User: The most distinctive feature of this site is the target's only tryptophan, which sits on a helix. What are the target and the starting binder?

Reply: The target is a PaaI family thioesterase from Corynebacterium, and the binder is a nanobody, whose three variable loops are called CDR1 to CDR3. Numbering runs sequentially along each chain. Structures and binding effects alike are computed from models, and no experiment has tested them.
Target sequence: MGIEVLEQSAGKVVARIPITGNRQFRGVLHGGAIIALGEAAGWGALIHASSFGMGAVGVDINATHHRTGLSGFATATATAIKLGRMLASYEVVVNDDGERLSTIRVTNAIIGMST
Starting nanobody, the first reference: QVQLVESGGGLVQPGGSLRLSCAASGSTISNKIIGWYRQAPGKQRELVAHILSDGTTYYADSVKGRFTISRDNAKNTVYLQMNSLKPEDTAVYYCNEERPVYRGGIFYLSPREDSWGQGTQVTVSS

Here is the predicted structure of the unmutated complex.
């Protein structure tokens, strides 16, 4: 999918994807590409979990698509709503050139990693 | 690809201190996640501490409050300051780059398993 991470912290992740290479039905950005951009929250959750030596797993994602993406890049900005010991929640806003394409709510669980 | 070389190990008495160095070459480490690991005889290699690109740190419970990880970007080096050393800290210590991985729906940090160095021996003995 060609996801490029532009900023990465526990509180904020910015990622983008080219719209041209991820089109589907009627030449618009397909729902799978939007969900993949929602995973930007997972990288923020990982940074948060890493302060406990733990990992993160997505447990909920809810997306509302407002507009179609036409060209250029779709940019996701994941902003932390709450960073807890067990759950990390984010709002992810997907924009194309200042136009909001999607609003996404993502919750990740903080999990122990056995090796 | 970054090359990492461990140094600074040695023999020390209980309660003593050592400072380990993880010197990098081939690329800068300012934007990388570096972890210190240790492996005692007959045990699996375990994460001791790591430092993320944004300065976030983690310490294993067994070393928290005694060890400090830090980064010096000008020297392209990550350090592990080990204070109040105990016999159970005896191990070969390794540093490695950690990479964010998304696999099986799980986000985690993974060392580069194909790039472990020789490590540096720390022995804590009276």
């Amino acid at each position: 999918m060609g996801i490029e991470v532009l900023e990465q912290s526990a509180g904020k992740v910015v990622a983008r994807i080219p719209i041209t290479g991820n089109r589907q039905f009627r030449g618009v950005l397909h729902g799978g590409a939007i969900i993949a951009l929602g995973e930007a929250a997972g990288w923020g959750a990982l940074i948060h979990a890493s302060s406990f030596g733990m990992g993160a797993v997505g447990v909920d994602i809810n997306a509302t698509h407002h507009r179609t993406g036409l060209s250029g890049f779709a940019t996701a900005t994941a902003t932390a709503i709450k960073l807890g010991r067990m759950l990390a929640s984010y709002e992810v806003v997907v924009n194309d050139d200042g136009e909001r394409l999607s609003t996404i709510r993502v919750t990740n669980a903080i999990i122990g990693m056995s090796t | 690809q970054v090359q990492l070389v461990e140094s600074g190990g040695g023999l020390v008495q209980p309660g003593g201190s050592l400072r380990l160095s993880c010197a990098a070459s081939g690329s800068t480490i300012s934007n990388k996640i570096i972890g210190w690991y240790r492996q005692a005889p007959g045990k699996q290699r375990e994460l001791v501490a790591h430092i993320l690109s944004d300065g976030t740190t983690y310490y294993a419970d067994s070393v928290k409050g005694r060890f400090t990880i830090s980064r010096d970007n000008a020297k392209n080096t990550v350090y592990l300051q080990m204070n109040s050393l105990k016999p159970e800290d005896t191990a070969v210590y390794y540093c490695n780059e950690e990479r964010p991985v998304y696999r099986g729906g799980i986000f985690y940090l993974s060392p580069r398993e194909d790039s472990w160095g020789q490590g540096t021996q720390v022995t804590v003995s009276s």

User: Where does that tryptophan sit in the starting interface?

Reply: It is W43. In the model, binder residues P100, Y102 and F107, all in CDR3, pack against it. Nearby on the target are greasy L46 and I47, acidic E39 and polar S50. CDR2 covers the neighboring stretch around S50 to G53.

User: Trial 1 makes three replacements in the binder: D54S and T56H in CDR2, and V101Y in CDR3. What happens?

Reply: Together they are predicted to weaken binding, so the reference stays unchanged. T56 packs on the target's S51, while D54 and V101 make only slight contacts, with S9 and I47 and with W43 respectively. None of the three new side chains is placed dependably. The loss can't be assigned to any one of them.

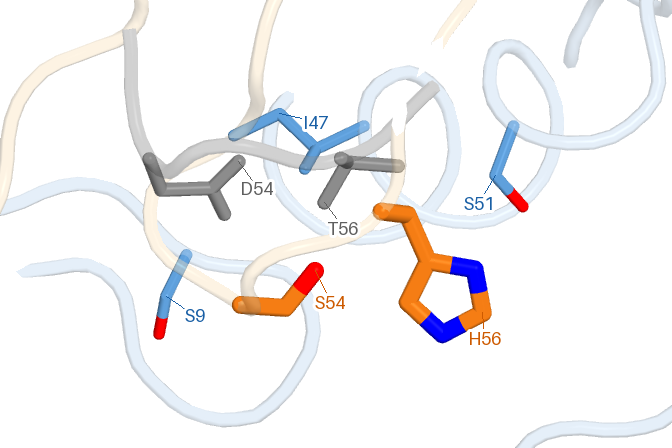
Binder replacements T56H and D54S near target residues S9, I47 and S51, with old side chains gray, new ones orange and target residues blue. Here and below, any dashes link polar atoms that lie close in one sampled model; the text follows the consensus of the predictions, so the two can differ.

User: Trial 2 pairs T57H in CDR2 with I106K in CDR3. How does that fare?

Reply: The modelled interaction gets weaker, and neither replacement is kept. I106 packs on the target's V57, I111 and M113, whereas T57 only grazes S51. The model settles on no position for H57 or K106. A likely contributor is K106, since a charged side chain suits a greasy patch poorly.

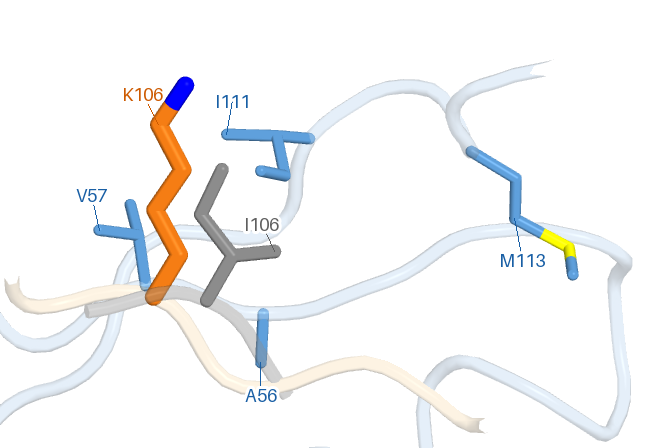
Binder replacement I106K beside target residues A56, V57, I111 and M113.

User: Trial 3 combines Y58T in CDR2 with V101L and F107R in CDR3. What is the prediction?

Reply: Predicted affinity is lower, so the reference holds. Y58 lies over the target's S51, F52 and G53. F107 packs on G42, W43, L46 and A56, and its backbone hydrogen-bonds the backbone of A56. The new side chains have no reliable placement. Swapping the aromatic F107 for a charged arginine probably hurts, though the trial doesn't separate it from the other two.

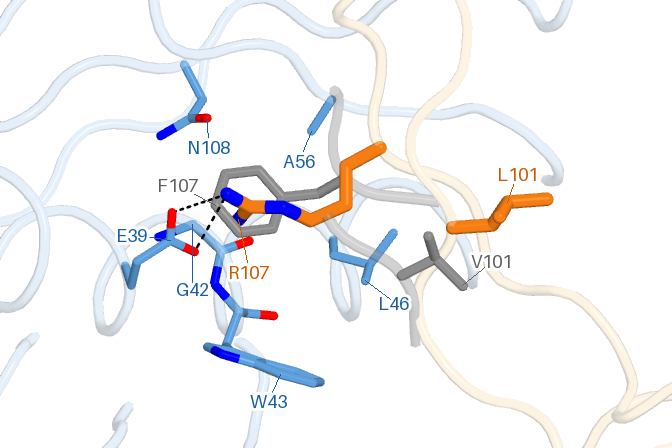
Binder replacements F107R and V101L near target residues E39, G42, W43, L46, A56 and N108.

User: Trial 4 puts L52D and T56N in CDR2 and F107S in CDR3. Does the trio help?

Reply: No, it is predicted to bind more weakly, and the reference carries on as it was. L52 packs on the target's I47 and S50, T56 on S51, and F107 on the surface around W43. D52, N56 and S107 all lack a confident position. All three changes bring in small or polar groups, and the loss of greasy surface may be part of the cost.

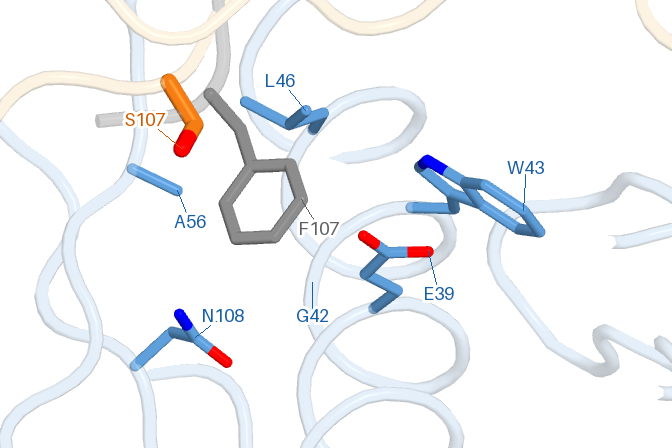
Binder replacement F107S near target residues E39, G42, W43, L46, A56 and N108.

User: Trial 5 is a single replacement in CDR1, T28S. What does it do?

Reply: It is predicted to diminish binding, so T28 remains. T28 has no steady contact with the target to begin with, and S28 isn't placed reliably either. The contacts don't explain this result.

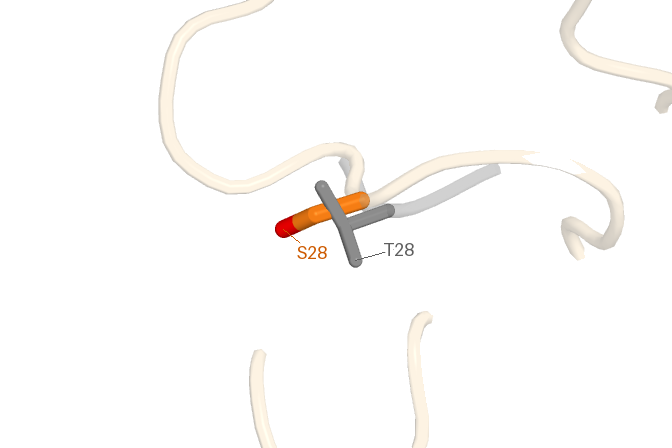
Binder replacement T28S, with no target residue close enough to be drawn.

User: Trial 6 trims one CDR3 side chain, L109V. Is the shorter side chain tolerated?

Reply: Predicted affinity drops, and L109 stays in the reference. L109 packs on the target's L46, while V109 has no dependable placement. Valine is shorter, so it may simply cover L46 less well.

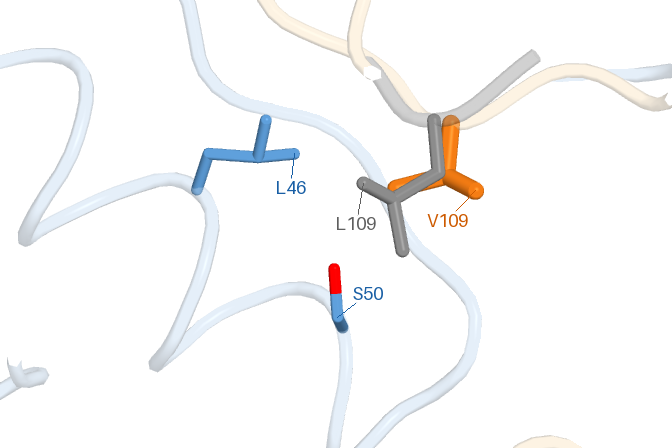
Binder replacement L109V beside target residues L46 and S50.

User: Trial 7 changes two CDR3 positions, F107W and L109S. Which way does it go?

Reply: The pair is expected to weaken binding, and both original residues are retained. F107 covers the target's G42, W43, L46 and A56, and L109 covers L46. Neither W107 nor S109 finds a settled pose. Serine gives up L109's greasy surface, and tryptophan may be too bulky for the space F107 fills, but the trial can't tell these effects apart.

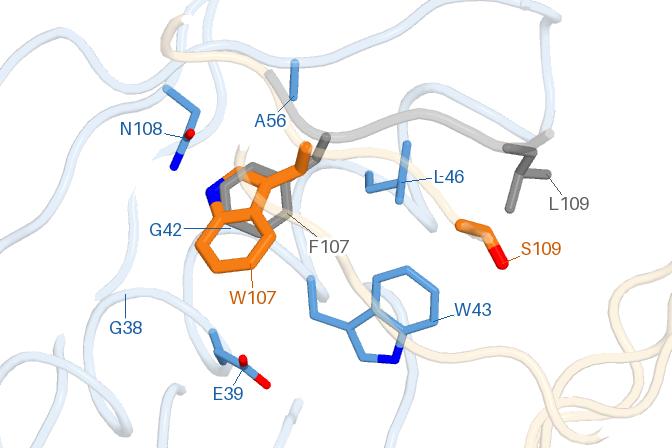
Binder replacements F107W and L109S near target residues G38, E39, G42, W43, L46, A56 and N108.

User: Trial 8 is L52A in CDR2, again a cut in size. What follows?

Reply: This one is predicted to strengthen binding, and A52 enters the reference. L52's packing on the target's I47 and S50 shrinks to a light touch on I47. Elsewhere, the binder's H50 now packs on S50 and hydrogen-bonds it, and the side chain of S53 hydrogen-bonds the backbone of Q8, while Y102 loses its packing on W43. The smaller alanine may give its neighbors room to settle.

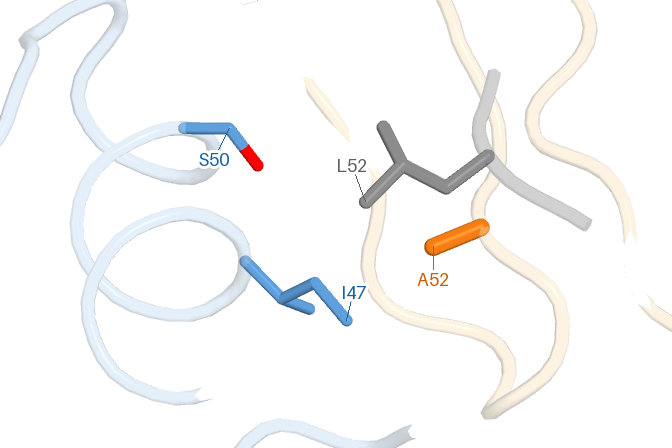
Binder replacement L52A beside target residues I47 and S50.

User: Trial 9 starts from that design and makes Y58M in CDR2 and I106L in CDR3. How does it compare?

Reply: Predicted binding is much weaker, so the A52 design remains the reference. There Y58 packs on the target's F52 and G53, and I106 on I111. M58 and L106 are both left without a trustworthy position. Both are greasy, so greasiness alone seems not to be enough, but the two effects can't be separated.

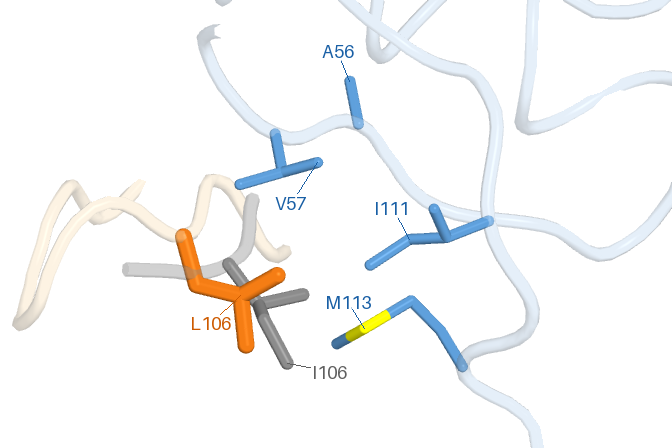
Binder replacement I106L near target residues A56, V57, I111 and M113.

User: Trial 10 returns to position 109 with L109G. What does removing the side chain do?

Reply: It is predicted to weaken binding by a large margin, and L109 is kept. L109 packs on the target's L46. Glycine has no side chain to do that, which probably accounts for much of the loss.

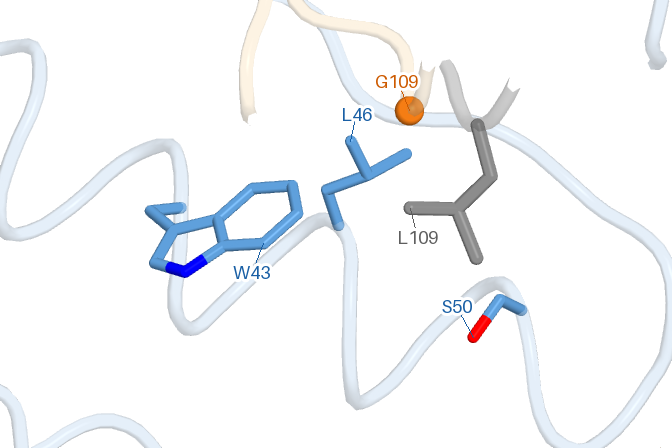
Binder replacement L109G near target residues W43, L46 and S50.

User: Trial 11 is D54N in CDR2, nearly the same shape without the charge. Does that matter?

Reply: Greatly, by this estimate: the modelled interaction becomes far weaker, and D54 stays. In the reference, D54 packs on the target's S9, and its side chain hydrogen-bonds the backbone of A10. N54 isn't placed with confidence. Since size barely changes, the lost negative charge is the likelier cause.

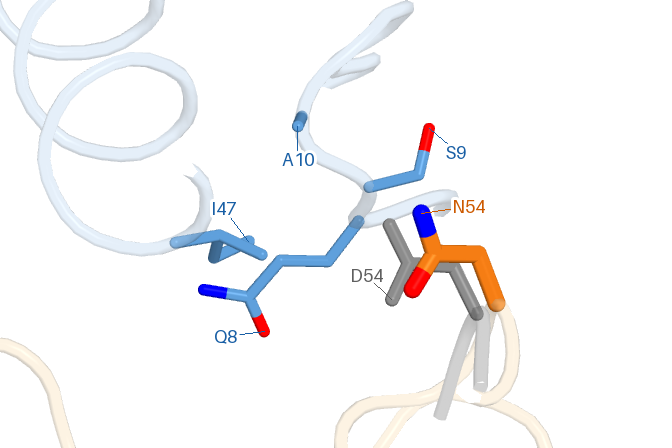
Binder replacement D54N near target residues Q8, S9, A10 and I47.

User: Trial 12 is F107Y in CDR3, which adds one hydroxyl. What is its effect?

Reply: It is predicted to bind more weakly, so F107 is retained. Y107 keeps the packing on the target's G42, L46 and A56 and the backbone pairing with A56, and its side chain even gains a hydrogen bond to the backbone of G38. The contacts therefore don't account for the loss. One possibility is that burying a polar hydroxyl costs more than the new bond returns.

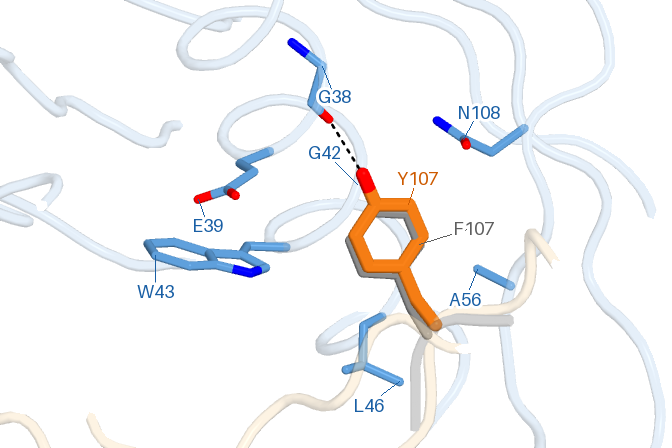
Binder replacement F107Y near target residues G38, E39, G42, W43, L46, A56 and N108.

User: Trial 13 is L109F in CDR3, a larger, aromatic side chain. What is the result?

Reply: Predicted affinity is higher, and F109 joins A52 in the reference. L109 packs only on the target's L46, while F109 reaches L46, I47 and S50. The binder's Y102 also regains W43, though T56 loses its packing on I47. The broader greasy surface is a plausible reason for the gain.

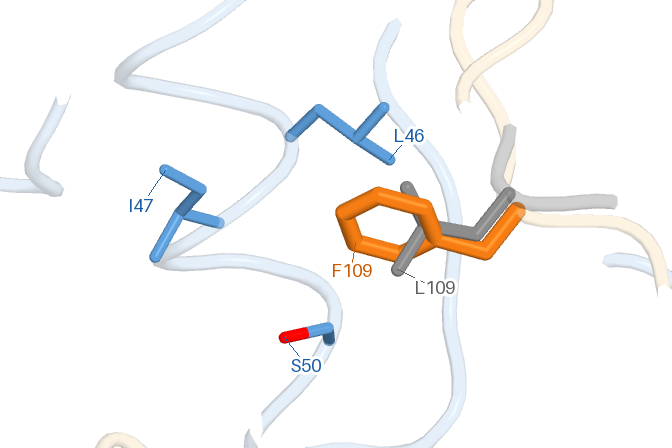
Binder replacement L109F beside target residues L46, I47 and S50.

User: Trial 14 makes Y102I and F109E in CDR3. How do they do together?

Reply: Very poorly: the pair is predicted to diminish binding by a wide margin, and neither is kept. Y102 packs on the target's W43, and F109 on L46, I47 and S50. The model places neither I102 nor E109 reliably. A negative charge fits badly against L46 and I47, so E109 is a likely contributor, though I102 may share the blame.

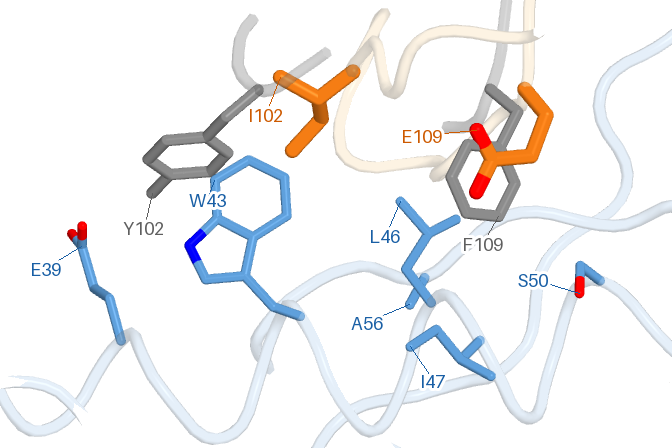
Binder replacements F109E and Y102I, laid onto the earlier design's pose, near target residues E39, W43, L46, I47, S50 and A56.

User: Trial 15 combines T57I in CDR2 with P100M in CDR3. Better or worse?

Reply: Better: the combination is predicted to boost binding, and I57 and M100 are both carried forward. I57 only grazes the target's S51, just as T57 does. P100 packs on W43 alone, while M100 spreads over Q8, W43, L46 and I47. Methionine's longer, greasy side chain probably helps, but T57I isn't tested separately.

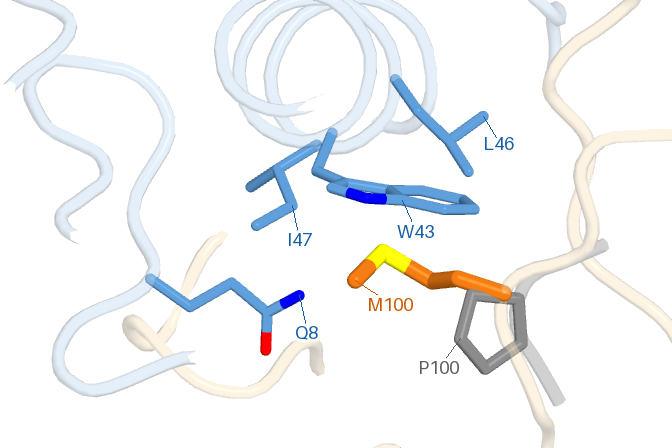
Binder replacement P100M near target residues Q8, W43, L46 and I47.

User: Trial 16 is G104R in CDR3. What does the added charge do?

Reply: Predicted binding is essentially unchanged, and the reference keeps G104. Neither G104 nor R104 has a steady contact with the target, which fits the flat result.

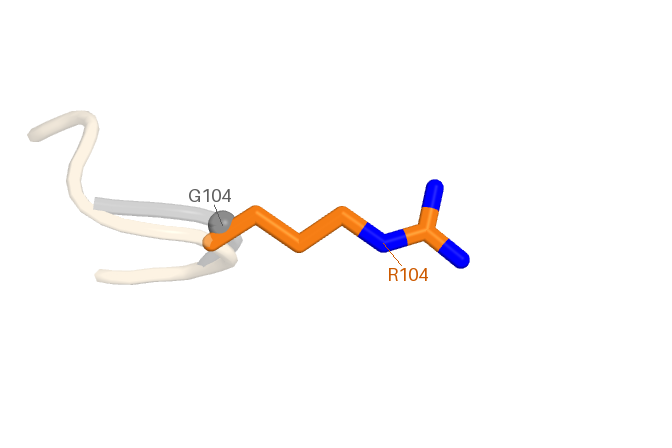
Binder replacement G104R, with no target residue close enough to be drawn.

User: Trial 17 uses G104R again, now with Y102R and S110E, all in CDR3. What changes?

Reply: The trio is predicted to bind more tightly, and R102, R104 and E110 all enter the reference. Y102 packs on the target's W43. R102 keeps that packing and adds a salt bridge with E39, a pairing of opposite charges that may explain the gain. R104 and E110 touch nothing steadily, and T56 packs on I47 again. The share due to each replacement remains open.

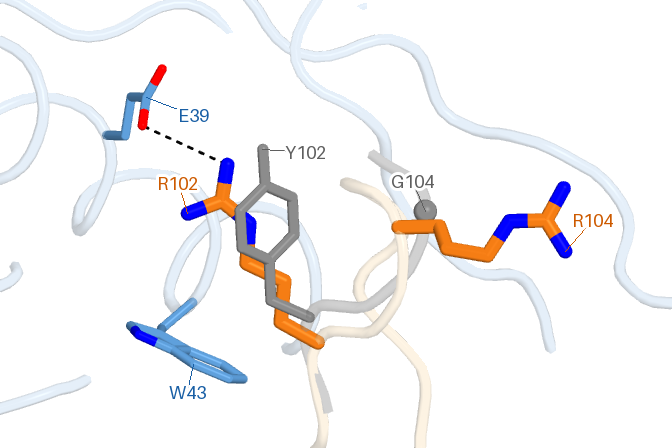
Binder replacements Y102R and G104R near target residues E39 and W43.

User: Trial 18 makes Y58N in CDR2, with F107Y and F109L in CDR3. Does the reference hold?

Reply: It does, because the three together are predicted to weaken binding. Y58 packs on the target's S51, F52 and G53, but N58 keeps only S51. F109 covers L46, I47 and S50, but L109 keeps only L46. Y107 retains F107's contacts and adds E39, and S53 gains a side-chain hydrogen bond to the backbone of Q8. The lost packing at 58 and 109 may outweigh those additions.

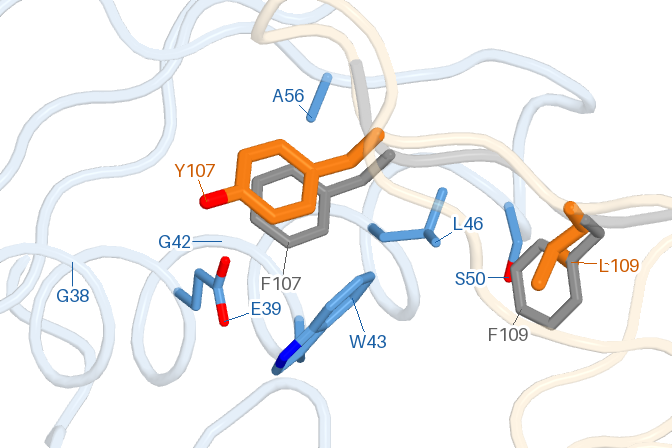
Binder replacements F107Y and F109L near target residues G38, E39, G42, W43, L46, S50 and A56.

User: Which design is best overall, and how far is it from the start?

Reply: The best is the reference from trial 17, with L52A, T57I, P100M, Y102R, G104R, L109F and S110E. It is predicted to bind far more strongly than the starting nanobody, and its modelled interface is confident.
Final nanobody: QVQLVESGGGLVQPGGSLRLSCAASGSTISNKIIGWYRQAPGKQRELVAHIASDGTIYYADSVKGRFTISRDNAKNTVYLQMNSLKPEDTAVYYCNEERMVRRRGIFYFEPREDSWGQGTQVTVSS

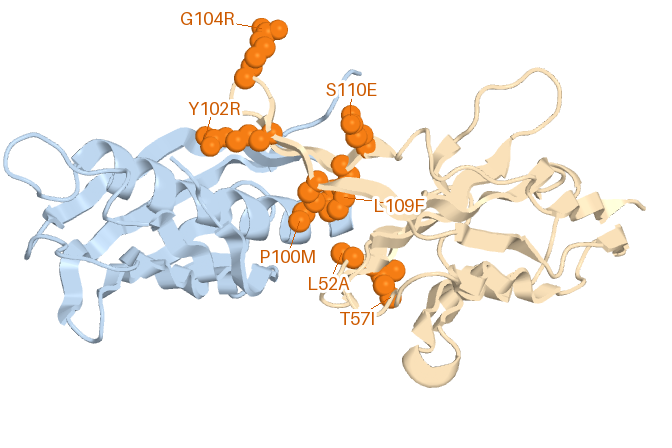
The whole final complex, with the target pale blue, the binder pale orange and the side chains that differ from the start shown as orange spheres.

User: What does this target want from a binder?

Reply: The predictions favor a greasy CDR3 surface over the target's W43, L46 and I47. Position 109 wants a large aromatic: F109 does better than leucine, while valine and glycine each lose on their own. Position 107 wants phenylalanine, since even tyrosine alone costs affinity, and arginine, serine and tryptophan appear only in losing combinations. A long, greasy M100 looks useful, though it arrives with T57I. Next to W43, R102 can also pair with acidic E39, but its benefit isn't isolated.

In CDR2, the predictions favor keeping the negative charge of D54 near S9 and A10, and a small A52 beside H50, which bonds S50. Y58 and I106 look worth keeping, because every trial that changes either one loses, though always alongside other replacements. What to avoid is charge or lost bulk against the greasy patch, and the assumption that an extra hydrogen bond must help.